The target is pyruvate/ketoisovalerate oxidoreductase from Hippea, possibly a single domain of it.

Target sequence: MKIVILGVGGMGAISLSKTIASMAISKGLSVKSSEIHGMAKKGGLVEIQMKVGEGLNGVVLQGEADFVIVLDERYREYGFAFLKKEGRLLMAEANVREQIAKEFGDVKFVSSYILGLFVKLGDVFIKDDALEVLRNFKDADKNLMAFGRGLK

Starting minibinder: MTRLEELMKELVLPPFPKDKAKAKRYAEALKKFAEEYGPMFMTEEEREEIIRLLEEYLEELENQ

Predicted structure:
């Protein structure tokens, strides 16, 4: 499984990548990853490339990704370049991002909503895989609520 | 709680399952990740410590 995560600092891109890695590792799957662009702390582009259960390295080329996760809509078109023919792009709509920021007090919880969308696809991971990781988060209650919203 | 369990909790990793074969697969996957890709996930000190602790854990599992 080849995954690309695109966001800016403060949107939870690194946290989402760690959650996916933790879910995979806890199931005994290999994880290979690389951070290609920007610094998460400064609001610049964060691009994380991941391979789960396959590959020799963490590099995902254009047209190869099974999943592209877009945390900031400015990178949607750039994200599409990574998708393979039948790949999936996951993104929170602006109104959902605004609702989550208002309800939970921080837009970073959008990453757990998108994790819900990702797990809903029912491919490699199930609900319990994510719950085992998220319950150990700081602010676990908010992350679990956002995840549940995405899982619906 | 063992030091390995504490460090895994600090790194936001689920605990080992009771099933020995699943625990072995988890520990092996985690050790390989820490060896090759750990810098994004953990500090250098955490990486060195968790690799050593996982080696001990895997040895203990084989002796059971």
């Amino acid at each position: 499984m080849k995954i690309v995560i695109l966001g800016v600092g403060g949107m939870g891109a690194i946290s989402l990548s760690k959650t996916i890695a933790s879910m995979a590792i806890s199931k005994g799957l290999s994880v290979k990853s690389s951070e290609i662009h920007g610094m998460a702390k400064k609001g610049g582009l964060v691009e994380i490339q991941m391979k789960v259960g396959e590959g020799l390295n963490g590099v995902v080329l254009q047209g190869e990704a099974d999943f592209v996760i877009v945390l900031d809509e400015r990178y949607r078109e750039y994200g599409f370049a990574f998708l393979k023919k039948e790949g999936r792009l996951l993104m929170a709509e602006a109104n959902v991002r605004e609702q989550i920021a208002k309800e939970f007090g921080d837009v970073k919880f959008v990453s757990s909503y998108i994790l819900g969308l990702f797990v809903k696809l029912g491919d490699v991971f199930i609900k319990d895989d994510a719950l085992e990781v998220l319950r150990n988060f700081k602010d676990a209650d908010k992350n679990l609520m956002a995840f549940g919203r995405g899982l619906k | 709680m063992t030091r390995l369990e504490e460090l895994m909790k600090e790194l936001v990793l689920p605990p080992f399952p009771k099933d020995k074969a699943k625990a072995k697969r988890y520990a092996e996957a985690l050790k390989k990740f820490a060896e090759e890709y750990g810098p994004m996930f953990m500090t250098e000190e955490e990486r060195e410590e968790i690799i050593r602790l996982l080696e001990e854990y895997l040895e203990e599992l084989e002796n059971q």

All structures and binding effects here are predictions from evaluating modelled interfaces, and none is a measurement.

The first variant carries Leu13Val, and predicted affinity decreases sharply. In the parent, here the starting design, this loop leucine rests against the target's Ser22. With valine, no reliable binding mode emerges. Both are hydrophobic, so the shorter reach or branching near the backbone may be the problem.

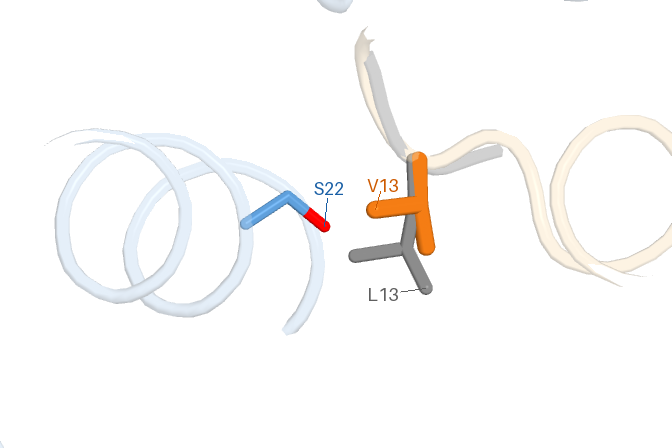
Leu13Val near target Ser22, overlaid on the parent's pose, with the old side chain gray, the new one orange and target residues blue. These views use one predicted model apiece and draw its polar contacts as dashes; the description keeps to bonds found in a majority of the models.

Leu13Thr also scores far below the parent, and the binder cannot be placed with confidence. Threonine could in principle hydrogen-bond to the target's Ser22, but it shares valine's short, branched shape, which suggests that the site needs leucine's length.

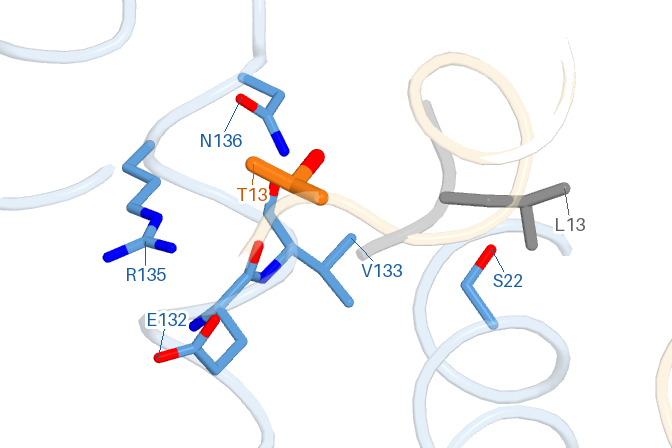
Leu13Thr on the parent's pose, with target Ser22, Val133 and Asn136.

Combining Leu13Thr with Phe33Glu is predicted to be severely damaging. The parent's Phe33, in its second helix, lies against the target's Ile25 and Val31, an unpromising place for a charge. The pose is again uncertain, but Leu13Thr does that alone, so glutamate's effect cannot be separated.

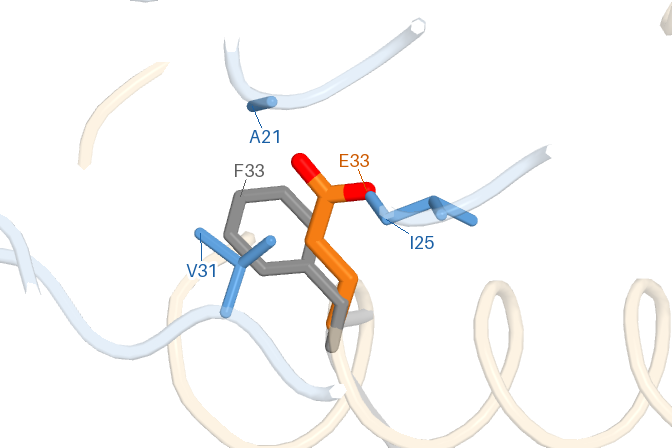
Phe33Glu on the parent's pose, with target Ala21, Ile25 and Val31.

With Tyr26Val, predicted affinity decreases. The tyrosine, also in the second helix, covers the target's Ile25 and Ser26, whereas valine reaches only Ser26. Binder Ala29 loses target Ile25 too, and Pro14 loses target Val133. New contacts from binder residues 10 to 12, including two backbone hydrogen bonds, apparently fail to compensate.

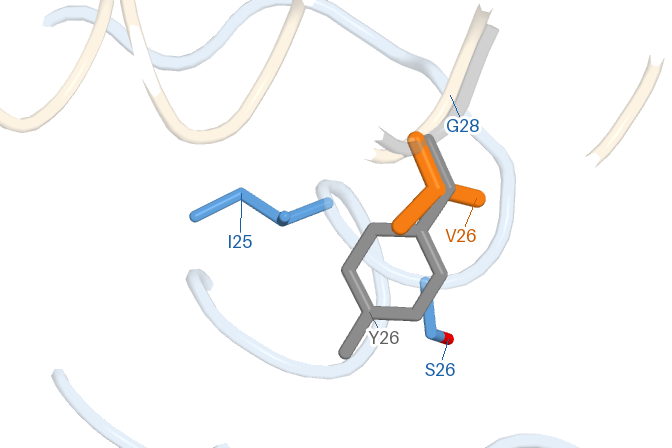
Tyr26Val beside target Ile25, Ser26 and Gly28.

Phe33Met scores far below the parent. The ring's contacts with target Ile25 and Val31 give way to a complex with no dependable arrangement. Methionine is hydrophobic but flexible, so this patch probably favors a broad, rigid surface.

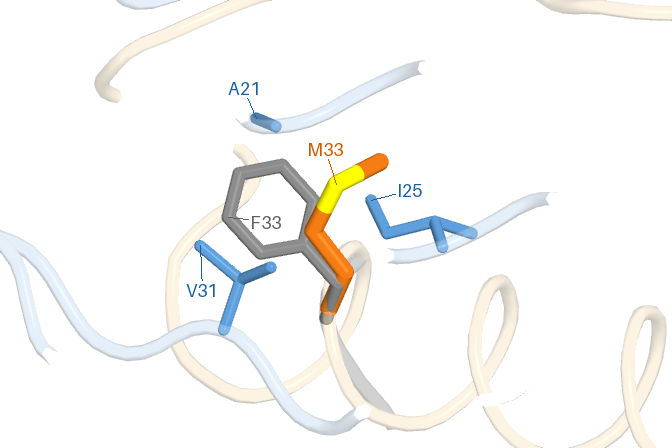
Phe33Met overlaid on the parent's pose, near target Ala21, Ile25 and Val31.

Pro14Tyr brings a large decrease in predicted affinity. The loop proline nestles against the target's Ser26, Glu132 and Val133, and without it the modelled pose is unreliable. Proline is compact and restricts the backbone, and tyrosine may forfeit both the fit and the loop's shape.

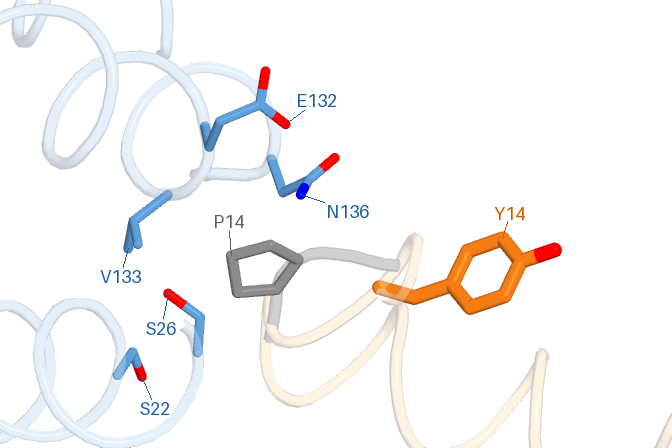
Pro14Tyr on the parent's pose, among target Ser26, Glu132 and Val133.

The substitution Tyr26Ser is predicted to be highly damaging, leaving no clear binding mode. Serine keeps a hydroxyl but lacks the ring, which is presumably what matters against the target's Ile25 and Ser26.

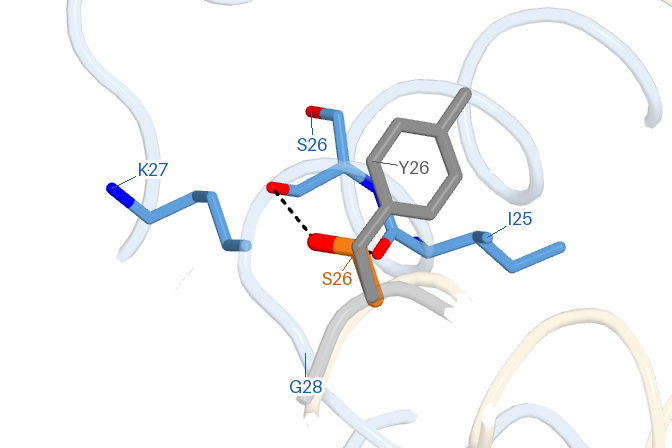
Tyr26Ser with target Ile25, Ser26 and Gly28.

With Val12Gly, predicted affinity increases, and this variant becomes the parent. The loop valine touched the target's Asn136 and Phe137 and made a backbone hydrogen bond to its Ser22. Glycine only grazes that area, while binder Phe41 gains a contact with target Ala21. The local contacts do not explain the gain, though glycine's flexibility may let the binder settle more comfortably.

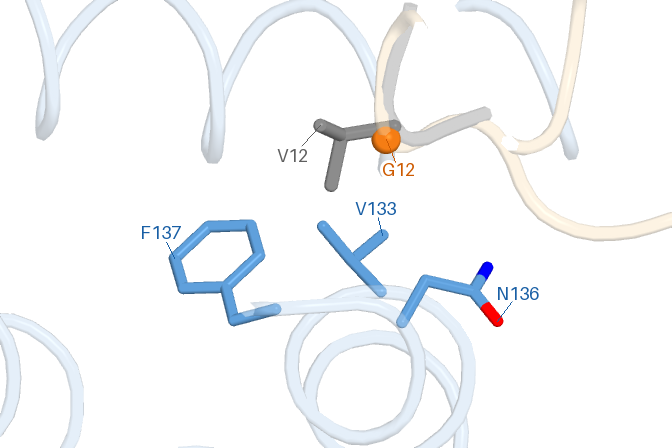
Val12Gly near target Val133, Asn136 and Phe137.

Phe41Asn scores far below the new parent. The loop phenylalanine lies against the target's Lys18 and Ala21, but asparagine hardly reaches Lys18, and binder Tyr37 loses target Ser33. Lysine's long hydrocarbon stem and alanine's methyl group likely prefer a nonpolar partner.

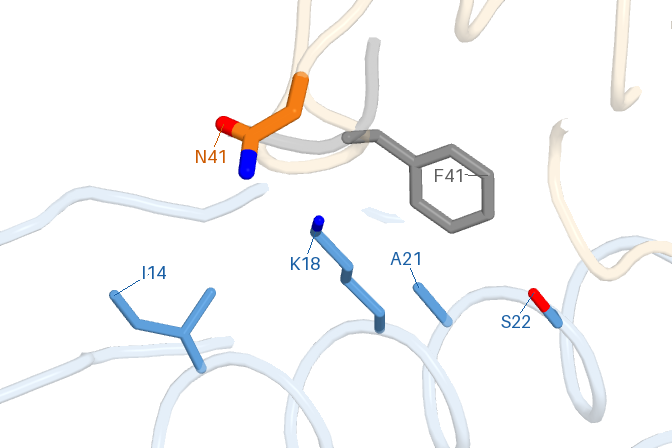
Phe41Asn with target Ile14, Lys18 and Ala21.

Phe41Leu is predicted to be tolerated, scoring about level with the parent, and is not carried forward. Leucine keeps the contact with target Lys18. Neighboring binder Met40 takes over target Ala21 and adds Ser17, while losing a backbone hydrogen bond to Lys18. Hydrophobic bulk seems to count for more here than aromaticity.

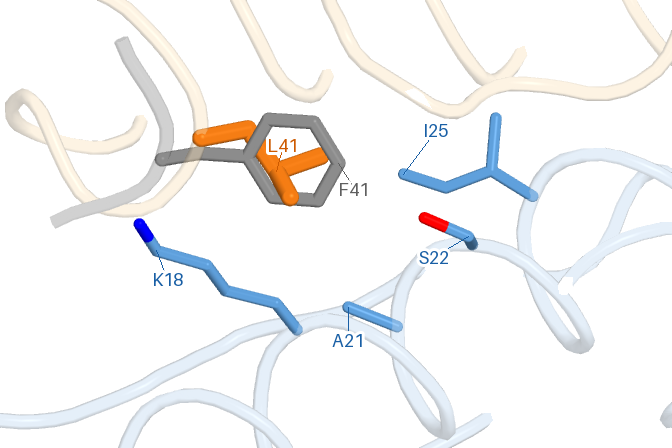
Phe41Leu beside target Lys18, Ala21 and Ile25.

When Pro14Val and Leu30Met come together, predicted affinity decreases steeply. In the parent, Pro14 meets the target's Ser26, Glu132 and Val133, and the helical Leu30 meets its Ile25. The variant has no trustworthy pose despite staying nonpolar at both sites. Either substitution, or both, could be responsible.

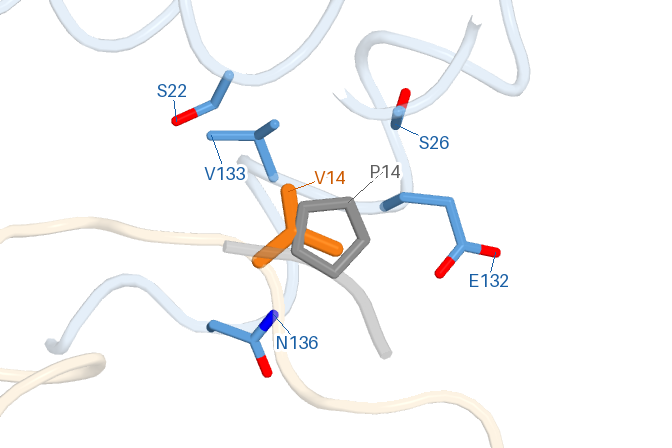
Pro14Val with target Ser26, Glu132 and Val133.

Tyr26Gln scores far below the parent, with the binder's placement left uncertain. Glutamine is longer than serine, but its flexible, polar side chain probably cannot replace a flat ring over target Ile25 and Ser26.

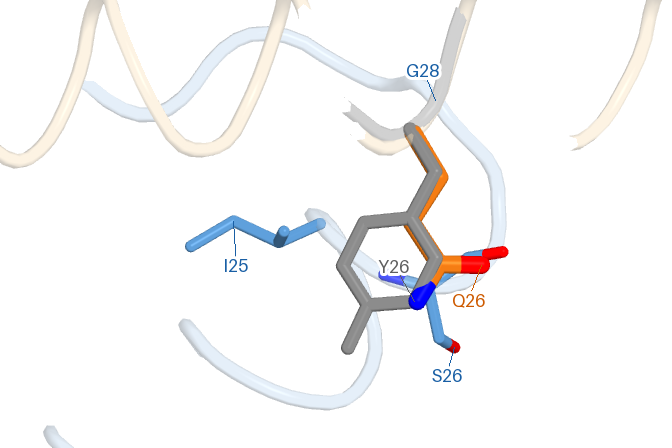
Tyr26Gln near target Ile25, Ser26 and Gly28.

Leu30Phe is predicted to be damaging. Phenylalanine still touches the target's Ile25, and binder Leu13 now reaches it too, but binder Tyr37 loses target Ser33. The contacts give no clear cause, although the larger ring may shift how the helix sits.

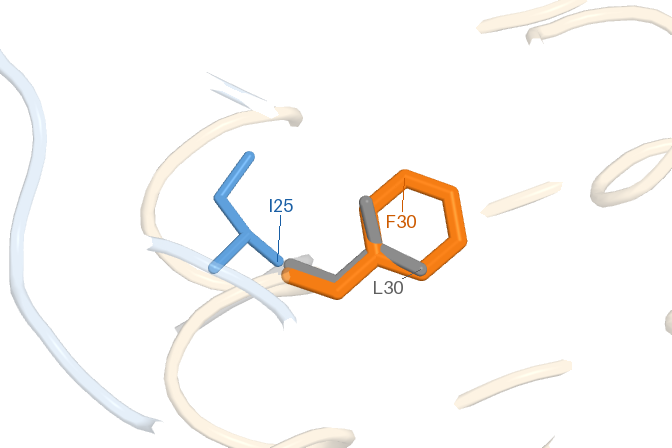
Leu30Phe against target Ile25.

The pair Lys32Glu and Gly38Asp is predicted to be advantageous, and both substitutions enter the parent. The binder's Lys32, in the second helix, sat near a like charge, the target's own Lys32, and glutamate turns that repulsion into a salt bridge. In the following loop, Gly38 had no lasting contact, whereas aspartate hydrogen-bonds to target Ser33. Binder Tyr37 loses that serine, but Glu36 now leans on target Lys32, and Met40 gains target Glu35 and Ile48. Both substitutions suit this polar strand, and neither can be credited alone.

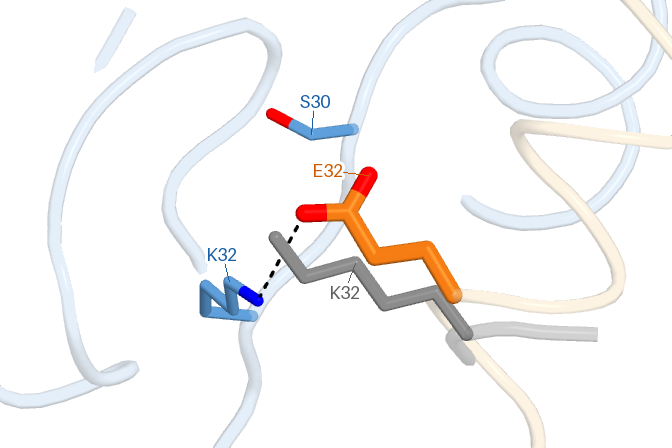
Lys32Glu with target Ser30 and Lys32.

Predicted affinity decreases greatly with Leu30Arg. Leucine's contact with target Ile25 is replaced by an unresolved binding mode. A long, charged side chain is likely hard to accommodate against this hydrophobic residue.

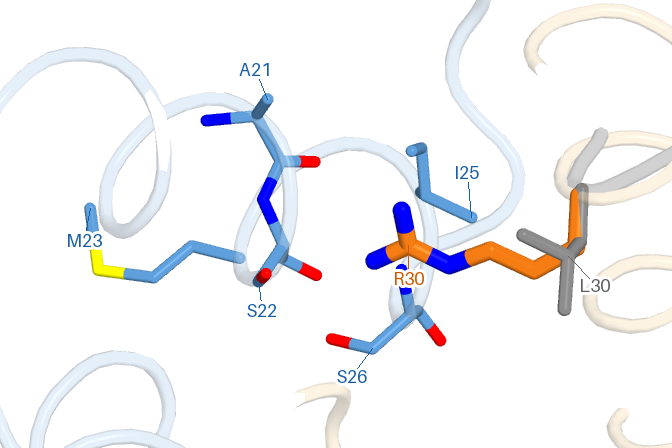
Leu30Arg overlaid on the parent's pose, near target Ser22, Ile25 and Ser26.

Glu36Ser scores above the parent and takes its place. The glutamate, in the second helix, both touched the target's Lys32 and formed a salt bridge with it, and serine keeps only the touch. Losing a salt bridge does not itself explain a gain. With binder Glu32 already serving that lysine, a second acid may be redundant or crowd the nearby negative charges.

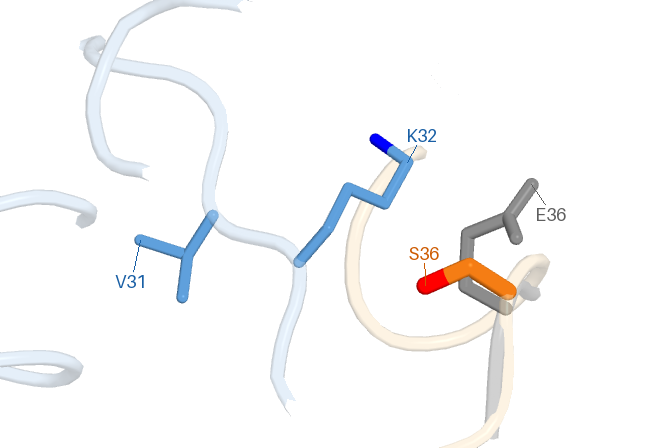
Glu36Ser beside target Val31 and Lys32.

Glu32Asp leaves predicted affinity essentially unchanged, so the parent keeps its glutamate. The shorter aspartate still forms the salt bridge with target Lys32, suggesting that charge matters more here than exact length.

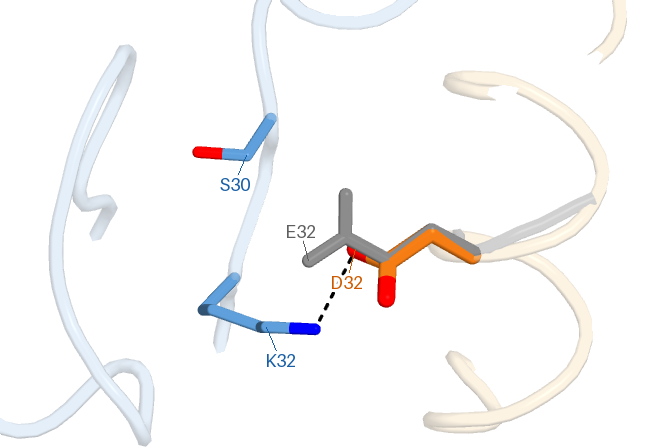
Glu32Asp with target Ser30 and Lys32.

For Tyr26Leu, the decrease in predicted affinity is large. Like valine, leucine holds target Ser26 but misses Ile25, and binder Pro14 loses target Val133. Binder Leu13 picks up target Ile25 and Ser26, and Leu11 makes a backbone hydrogen bond to target Ser22, evidently without making up the loss. Even a sizeable aliphatic side chain seems a poor stand-in for the ring.

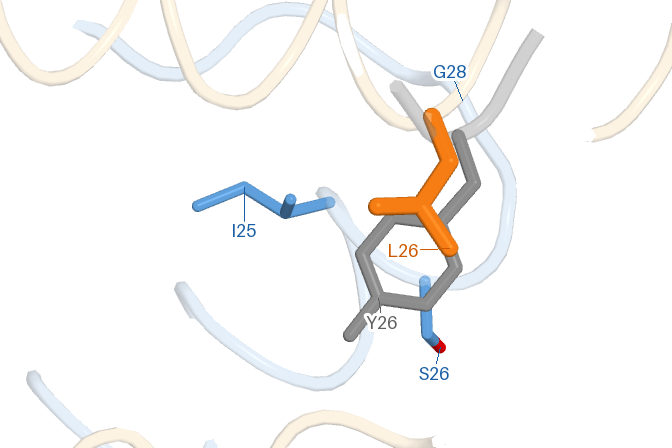
Tyr26Leu near target Ile25, Ser26 and Gly28.

The best design overall carries Val12Gly, Lys32Glu, Glu36Ser and Gly38Asp. It scores far above the starting design, and its interface is predicted with confidence.

Final minibinder: MTRLEELMKELGLPPFPKDKAKAKRYAEALKEFAESYDPMFMTEEEREEIIRLLEEYLEELENQ

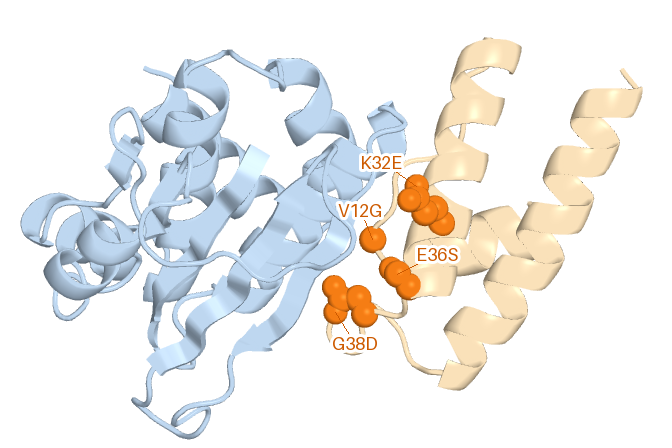
The final complex, with the target pale blue, the binder pale orange and side chains that differ from the start as orange spheres.

The predictions favor a binder that surrounds the target's Ile25 with well-fitted hydrophobic surfaces: tyrosine at binder position 26, alanine at 29, leucine at 30 and phenylalanine at 33. In the binder's loop, they favor Leu13 against target Ser22 and Pro14 against target Ser26, Glu132 and Val133, preceded by glycine at 12. Binder position 41 needs a large nonpolar residue, phenylalanine or leucine, against target Lys18, with Met40 nearby covering target Ile14 and Ile48.

Along the target's polar strand, the preferred combination is an acid at binder position 32 facing target Lys32, serine at 36, and aspartate at 38 facing target Ser33. The predictions argue against a positive charge opposite that lysine, short branched residues at 13, tyrosine at 14, extra bulk or charge at 30, a small polar residue at 41, and giving up the ring at 26 or 33.